# Residue by Residue: A Nanobody on a Nostocales TPR Protein

The target was a tetratricopeptide TPR_2 repeat protein from Nostocales, possibly one domain of a longer protein. The binder was a nanobody, a single antibody domain that reaches its target mainly through three loops, CDR1, CDR2 and CDR3.

Target sequence: MIKYEQGDKETAIKQWQKAMKIDNKSAEPILALAVALYTKGEQQQAYQLAETALKLDKNFADTNFLKKNLWGDKIIADTQKLLSTPKMKTLLSQLR

Starting nanobody sequence: EVQLVESGGGLVQAGGSLRLSCVASGITFGDNTMAWYRQPPGNERDWVATIIGGLAFFADSVKGRFTVSRDNAKNTLYLQMNSLEPEDTATYYCWDNDPDIWGQGTLVTVSS

Both chains are numbered sequentially, so the nanobody positions do not follow an antibody numbering scheme.

## The site before any replacement

Every structure here was modelled, and every verdict on binding is a prediction drawn from a computed score of the modelled interface; nothing was measured.

TPR proteins are built from paired helices, and the nanobody sat mostly against helical surface. In CDR1, binder D31 packed against target K21 and formed a salt bridge with it, while binder T33 hydrogen-bonded to target Q17. CDR2 contributed most of the rest. Binder I52 lay against target Q17 and M20, binder F57 against target M20, Q48, L49 and T52, and binder L55 against target N24. Binder T50 hydrogen-bonded to target Q45, and the backbone of binder G53 to target N24. From CDR3, only binder N97 made a steady contact, a hydrogen bond to target Q17. The framework helped too: binder W47 packed on target Q44, Q45 and Q48, while binder D60 and K63 reached target Q48, K87 and E51.

Each variant below was built from the current lead, the best design up to that point.

## I52->F with G54->D

Both replacements fell in CDR2. Binder I52 packed on target Q17 and M20, and binder G54 made only slight contact with target N24. Phenylalanine brought a larger, aromatic side chain to 52, and aspartate brought a negative charge to 54.

The variant scored far below the current lead, which stayed in place. The model gave no dependable placement, so there were no new contacts to read. The added bulk at 52 may have been too much for the space there, but the pair was not separated.

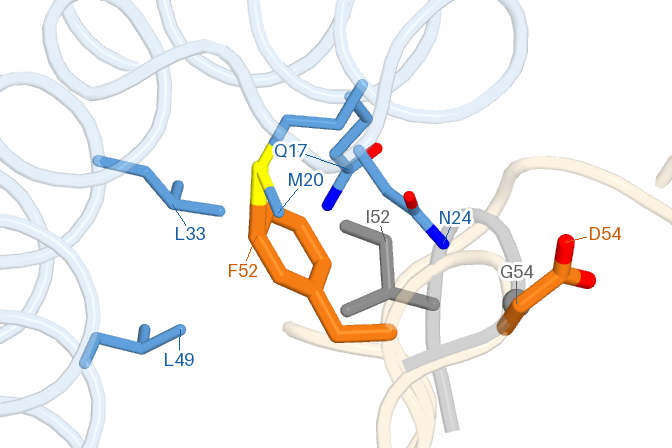
Close-up of I52->F and G54->D, with the old side chains in gray, the new ones in orange, and target residues Q17, M20, N24, L33 and L49 in blue. Throughout, dashed lines are the polar contacts of just the one model drawn; the text counts only contacts that most of the models share.

## G54->P with N97->T

Binder G54, in CDR2, again had its slight contact with target N24. Binder N97, in CDR3, hydrogen-bonded to target Q17. Proline is more rigid than glycine, and threonine is smaller than asparagine though still polar.

This variant was predicted to bind far more weakly, and the lead was unchanged. Once more no trustworthy pose emerged. Proline's stiffness in the CDR2 loop is a possible cause, but the contacts could not confirm it.

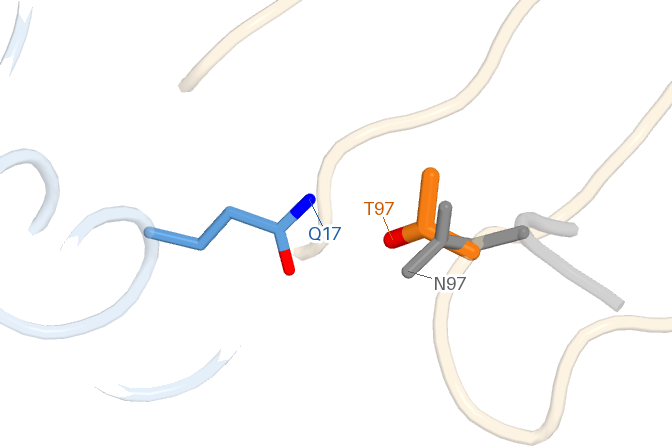
Close-up of N97->T beside target Q17.

## T50->S with F57->S

Both edits were in CDR2. Binder T50 hydrogen-bonded to target Q45, and binder F57 packed on target M20, Q48, L49 and T52. Serine kept a hydroxyl at 50 but replaced a large aromatic ring at 57 with a small polar group.

The score dropped far below that of the current lead, which was kept. The model could not place the variant with confidence. The likelier problem was the lost bulk at 57, since the change at 50 was chemically mild.

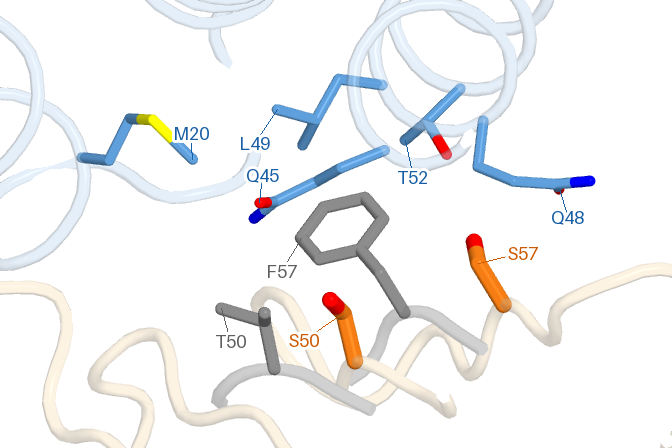
Close-up of F57->S and T50->S near target M20, Q45, Q48, L49 and T52.

## D31->N with L55->H and F58->L

Binder D31, in CDR1, packed on target K21 and held a salt bridge with it. In CDR2, binder L55 packed on target N24, and binder F58 made slight contact with target Q48. The replacements removed a charge at 31, put a polar ring at 55 and took an aromatic ring away at 58.

The variant was predicted to bind far more weakly than the lead, which carried on unchanged. No reliable pose was available for comparison. Asparagine cannot supply the negative charge that faced target K21, which may have contributed, though three edits were entangled here.

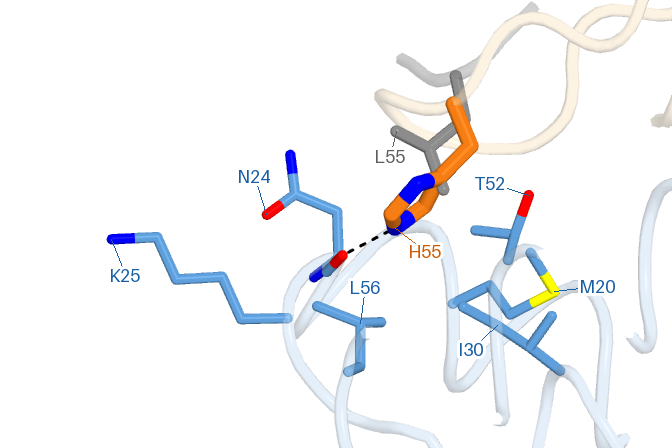
Close-up of L55->H with target M20, N24, K25, I30, T52 and L56.

## T33->L with D98->L

Binder T33, in CDR1, hydrogen-bonded to target Q17. Binder D98, in CDR3, had no steady contact with the target. Leucine replaced a polar residue at one position and a charged one at the other.

The variant scored above the current lead and took its place, carrying both leucines forward. Binder L98 now packed on target E10, I13 and K14, while the backbone of L33 hydrogen-bonded to target Q17. Binder N97 gained hydrogen bonds to target K40, through its backbone as well. There were losses too: F57 no longer packed on target M20, and D60 gave up its contacts with Q48 and K87. The new nonpolar contact between L98 and target I13 probably helped, but the two leucines were not tested apart.

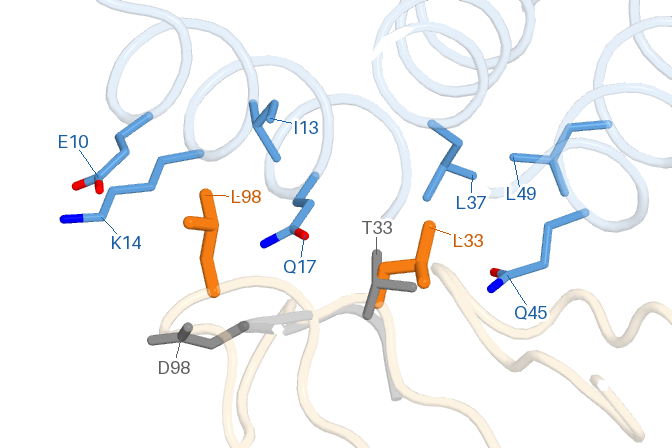
Close-up of D98->L and T33->L, with the old binder laid onto the new pose and target E10, I13, K14, Q17, L37, Q45 and L49 drawn.

## T28->D with F57->Y

Binder T28, in CDR1, touched nothing steadily. Binder F57, in CDR2, packed on target Q48, L49 and T52. Tyrosine kept the aromatic ring and added a hydroxyl.

The score was level with the lead's, so the lead stayed as it was. Binder D28 still made no steady contact. Y57 kept all of F57's packing and added a hydrogen bond to target T52, and the backbone of F58 gained one to target Q48. The ring's preserved packing fits the even result; the extra hydrogen bonds brought no visible gain.

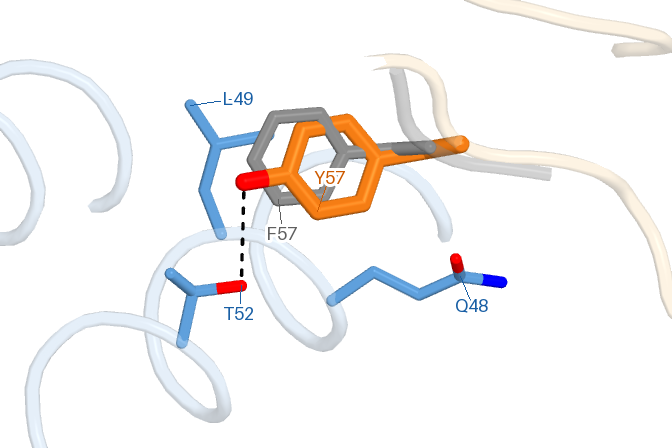
Close-up of F57->Y with target Q48, L49 and T52.

## F57->Y with N97->F

Binder F57 packed on target Q48, L49 and T52, as before. Binder N97, in CDR3, hydrogen-bonded to target K40. Phenylalanine exchanged that polar side chain for a large aromatic one.

This variant was predicted to bind more tightly and became the current lead, with Y57 and F97 retained. Binder F97 packed on target I13, A36, L37 and K40, and Y57 again added its hydrogen bond to T52. Elsewhere, binder L33 packed on target L37, the backbone of F58 bonded to Q48, and D100 formed a salt bridge with K40. A nonpolar ring suits the patch formed by I13, A36 and L37. Since F57->Y had also appeared in a variant that only matched its lead, F97 was the likelier source of the gain, though not a proven one.

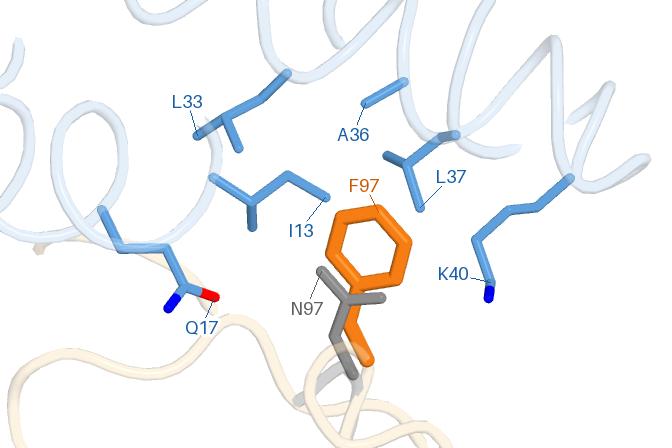
Close-up of N97->F with target I13, Q17, L33, A36, L37 and K40.

## F58->Y with W95->A

Binder F58, in CDR2, hydrogen-bonded to target Q48 through its backbone. Binder W95, in CDR3, packed on target L37 and E42. Alanine removed nearly all of the tryptophan side chain.

The variant scored below the current lead, which was retained. Binder Y58 kept the backbone bond to Q48, but A95 touched nothing steadily. Other contacts shifted as well: binder L33 moved its packing from target L37 to Q17, L55 lost N24, F97 lost A36, and Y37 gained E42. With so much rearranged, the contacts did not single out a cause.

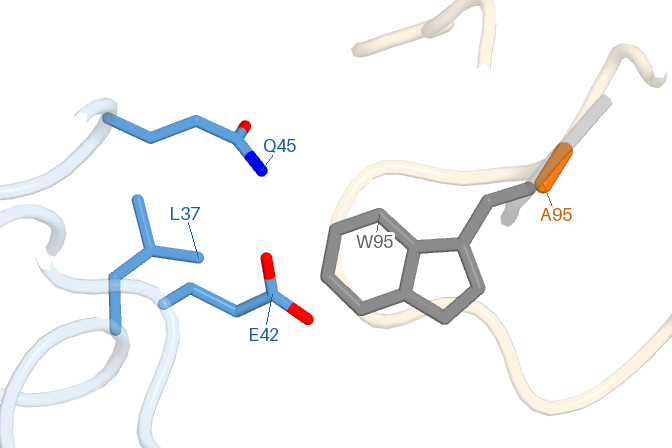
Close-up of W95->A with target L37, E42 and Q45.

## F97->I with L98->K and D100->Q

All three edits lay in CDR3. Binder F97 packed on target I13, A36, L37 and K40; L98 on E10, I13 and K14; and D100 both packed on K40 and formed a salt bridge with it.

The prediction was weaker binding, and the lead remained. Binder I97 kept most of the packing but lost A36. K98 still touched E10 and K14 but lost I13, and it placed a positive charge close to K14's own. Q100 kept a hydrogen bond to K40 without the salt bridge, and F58 lost its backbone bond to Q48. Repulsion between like charges at 98 offers a reasonable partial explanation.

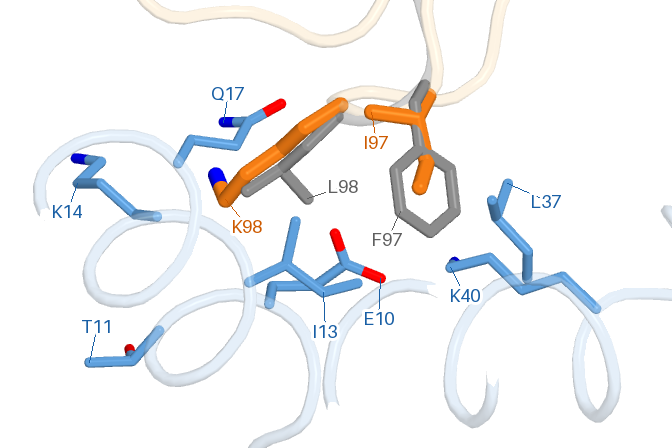
Close-up of F97->I and L98->K with target E10, T11, I13, K14, Q17, L37 and K40.

## I52->V with F58->Y

Both replacements were in CDR2. Binder I52 packed on target Q17, M20 and L33, and the backbone of binder F58 hydrogen-bonded to target Q48. Valine is slightly smaller than isoleucine but equally nonpolar.

The two designs scored about the same, so the lead did not change. Binder V52 packed on target M20 alone, and Y58 kept its backbone bond. Both edits were conservative in polarity or aromaticity, which may be why the lost packing cost little.

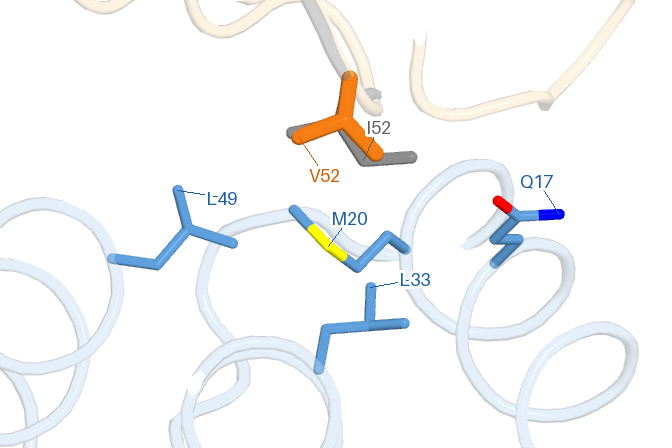
Close-up of I52->V with target Q17, M20, L33 and L49.

## I52->V with F58->Y and P99->T

The previous pair returned with a third edit. Binder I52 and F58 had the contacts just described, and binder P99, in CDR3, had no steady contact with the target.

This time the variant scored above the lead and replaced it, carrying V52, Y58 and T99 forward. V52 again packed on target M20, Y58 again bonded to Q48 through its backbone, and T99 touched nothing steadily. Because the same pair without T99 had only matched the lead, the comparison pointed to T99. The contacts did not show how it helped.

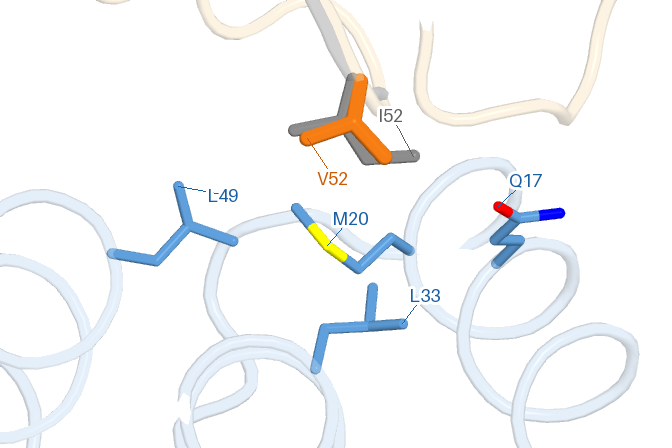
Close-up of I52->V, here combined with F58->Y and P99->T, with target Q17, M20, L33 and L49.

## D31->N with L98->F and D100->S

Binder D31, in CDR1, now packed on target Q17, K18 and K21. In CDR3, L98 packed on E10, I13 and K14, while D100 packed on K40 and held its salt bridge. Two of the replacements removed negative charges; the third swapped leucine for a larger aromatic residue.

The variant was predicted to bind far more weakly, and the lead stood. Binder N31 lost K18, F98 lost I13, and S100 kept only a hydrogen bond to K40. Removing two acids that faced target lysines probably hurt, although F98 could have contributed as well.

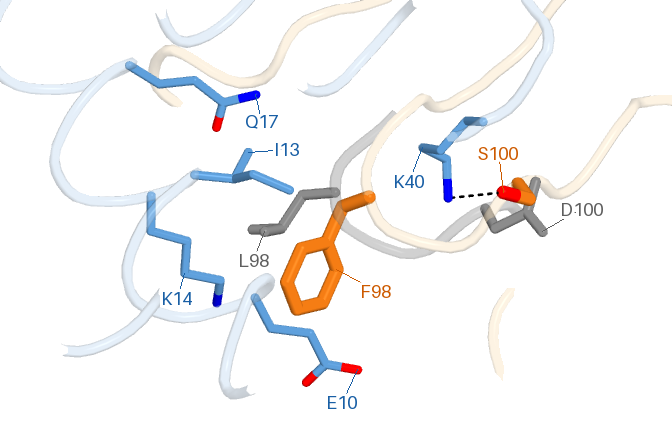
Close-up of L98->F and D100->S with target E10, I13, K14, Q17 and K40.

## W95->N with F97->R

Both edits were in CDR3. Binder W95 packed on target L37, K40 and E42, and binder F97 on I13, A36, L37 and K40. The variant traded two aromatic residues for a small polar one and a positively charged one.

Its score fell far below the lead's, and the lead was kept. Binder N95 had no steady contact. R97 formed a salt bridge with target E42 but lost its earlier packing, and N32 lost its hydrogen bond to Q17. A charged side chain was probably a poor substitute for a nonpolar ring beside I13, A36 and L37.

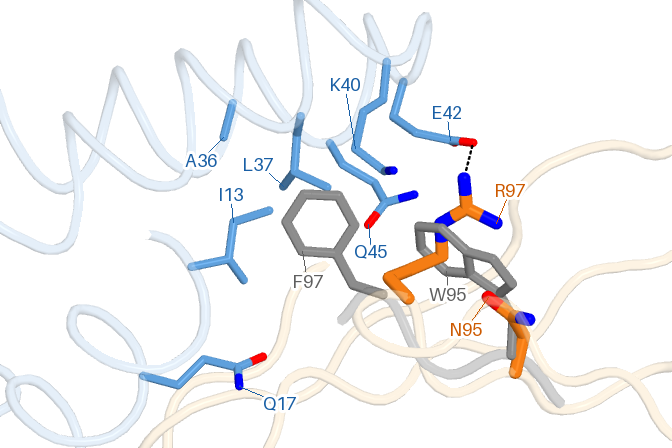
Close-up of F97->R and W95->N with target I13, Q17, A36, L37, K40, E42 and Q45.

## N32->D with Y57->F and L98->Q

Binder N32, in CDR1, hydrogen-bonded to target Q17. Binder Y57 packed on Q48, L49 and T52, with a hydrogen bond to T52. Binder L98 packed on E10, I13 and K14.

Much weaker binding was predicted, and the lead held. Yet several new contacts looked attractive: D32 packed on Q17 and formed a salt bridge with K21, and Q98 hydrogen-bonded to Q17 and to the backbone of E10 and K14. F57 kept its packing but not its hydrogen bond, Y58 lost its backbone bond to Q48, and Y37 gained packing on E42. One likely cost was at 98, where a polar side chain no longer packed on nonpolar I13.

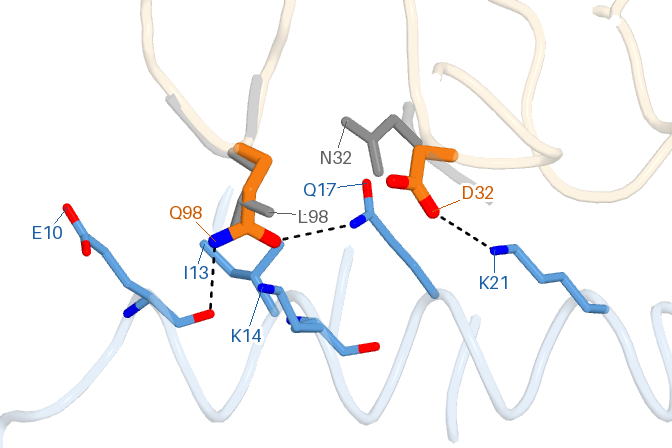
Close-up of L98->Q and N32->D with target E10, I13, K14, Q17 and K21.

## G30->L with N32->H

Both positions were in CDR1. Binder G30 made slight contact with target K21, and binder N32 hydrogen-bonded to target Q17. Each replacement was bulkier than the original.

The variant scored far below the lead, which continued unchanged. Neither L30 nor H32 made a steady contact, and Y57 lost its hydrogen bond to T52. The greater size of the new side chains may have disturbed this part of the interface, but the two effects could not be divided.

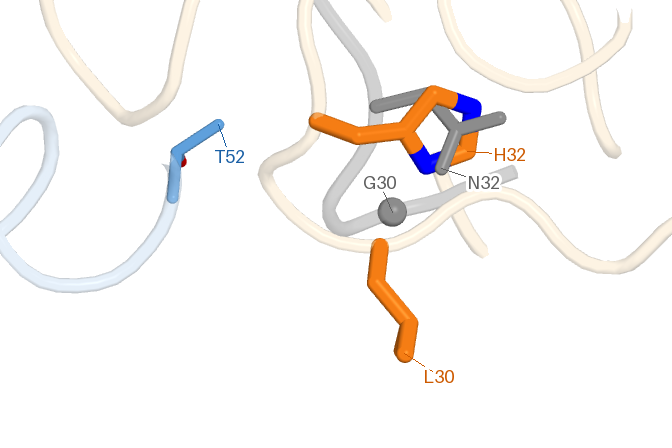
Close-up of N32->H and G30->L, with the old binder laid onto the new pose and target T52 drawn.

## D31->N with A35->L and L98->Q

Binder D31 packed on target Q17, K18 and K21. Binder A35, also in CDR1, made slight contact with Q45, and L98 packed on E10, I13 and K14.

Predicted binding was far weaker, and the lead was unaltered. The model offered no reliable pose. The loss of negative charge at 31 and of nonpolar character at 98 would both be expected to hurt, while the larger residue at 35 remained a further suspect.

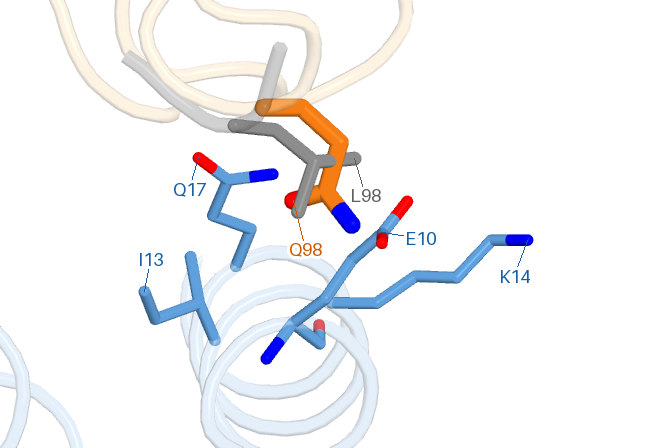
Close-up of L98->Q, with the variant laid onto the earlier design's pose and target E10, I13, K14 and Q17 drawn.

## T28->D with W95->A

Binder T28 had no steady contact. Binder W95 packed on target L37, K40 and E42, and alanine again removed that large ring.

The score matched the lead's, and the lead was not replaced. Neither D28 nor A95 made a steady contact, while Y37 gained packing on E42. The contacts did not explain why losing the tryptophan cost so little here.

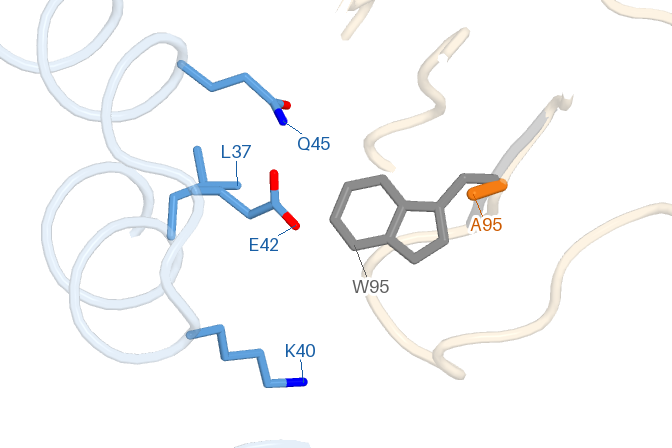
Close-up of W95->A, here combined with T28->D, with target L37, K40, E42 and Q45.

## L33->V with G53->P and Y57->E

Binder L33 hydrogen-bonded to target Q17 through its backbone and packed on target L37. The backbone of G53 bonded to N24, and Y57 packed on Q48, L49 and T52 with a hydrogen bond to T52.

The variant was predicted to bind far more weakly, leaving the lead in place. Binder V33 kept its backbone bond but packed on target Q17 and L33 instead of L37. P53 packed on M20 and K21 without the bond to N24. E57 kept its hydrogen bond to T52 and its packing on Q48 and L49. Binder L55 exchanged N24 for T52, and Y58 lost its backbone bond. A charge in place of an aromatic ring beside nonpolar L49 was one plausible cause among three.

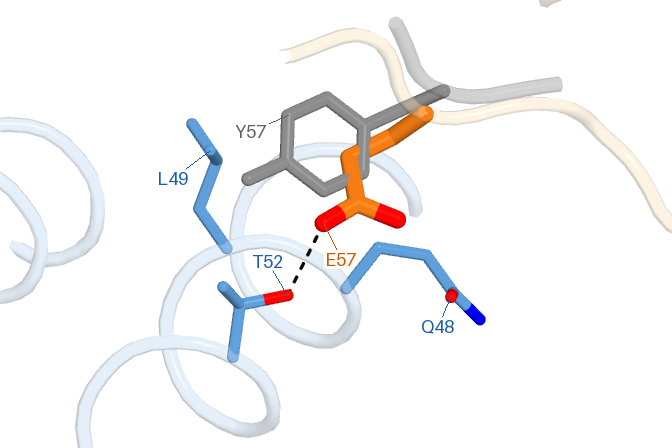
Close-up of Y57->E with target Q48, L49 and T52.

## A56->P with W95->A

Binder A56, in CDR2, had no steady contact, and binder W95 packed on target L37, K40 and E42.

The variant and the lead scored about equally, and the lead was kept. Neither P56 nor A95 touched the target steadily, and Y37 again gained packing on E42. The even score fits an unengaged position at 56, but the contacts did not explain the tolerance at 95.

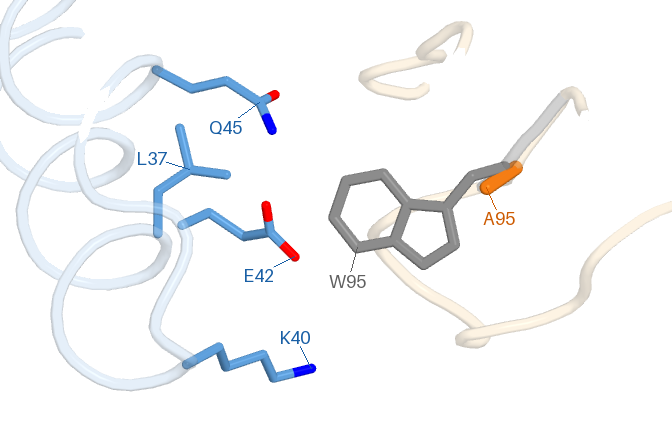
Close-up of W95->A, here combined with A56->P, with target L37, K40, E42 and Q45.

## The design that remained

The best design was the one that introduced V52, Y58 and T99, on top of L33, Y57, F97 and L98. It scored far above the starting nanobody, and its interface was modelled with confidence. Whether it binds in reality is unknown.

Best design sequence: EVQLVESGGGLVQAGGSLRLSCVASGITFGDNLMAWYRQPPGNERDWVATIVGGLAYYADSVKGRFTVSRDNAKNTLYLQMNSLEPEDTATYYCWDFLTDIWGQGTLVTVSS

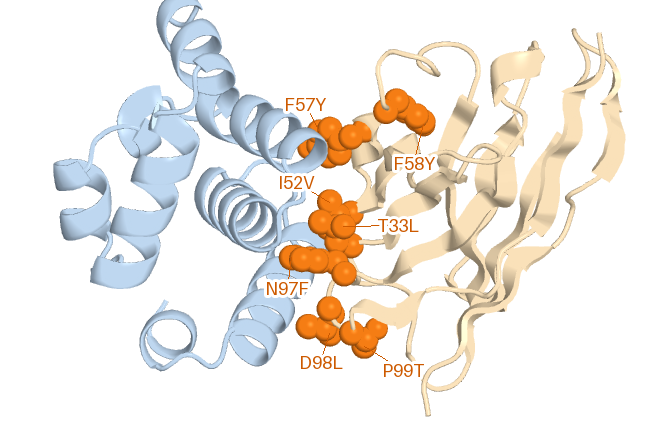
The whole final complex, with the target in pale blue, the binder in pale orange, and the side chains that differ from the start as orange spheres.

## What this target wants from a binder

The predictions favor a nonpolar CDR3 against target I13, A36 and L37. Phenylalanine at binder 97 and leucine at 98 filled that role. Isoleucine or arginine at 97, and lysine, glutamine or phenylalanine at 98, appeared only in variants that scored lower, always alongside other edits.

They also favor negative charge facing the target's lysines: aspartate at 31 near K18 and K21, and at 100 near K40. Neutral replacements at both positions came only in weaker variants, again in company. Asparagine at 32, bonded to target Q17, is best left alone on the present evidence.

In CDR2, position 57 calls for an aromatic side chain against Q48, L49 and T52; serine and glutamate there accompanied large losses. Position 52 accepted isoleucine or valine, while phenylalanine came with a large loss. Position 58 accepted phenylalanine or tyrosine. Glycines 53 and 54 are risky places for proline, and 54 for aspartate, though none of these was tested alone.

Some positions were forgiving. Aspartate at 28 and proline at 56 appeared in variants that held level. Alanine at 95 did so twice in the later lead, but came with a loss in an earlier one, so that tolerance may depend on the surrounding design.

Two cautions carry over to other projects. New hydrogen bonds or salt bridges did not guarantee a better score when nonpolar packing was lost. And a residue without steady contacts, such as the one at 99, can still matter.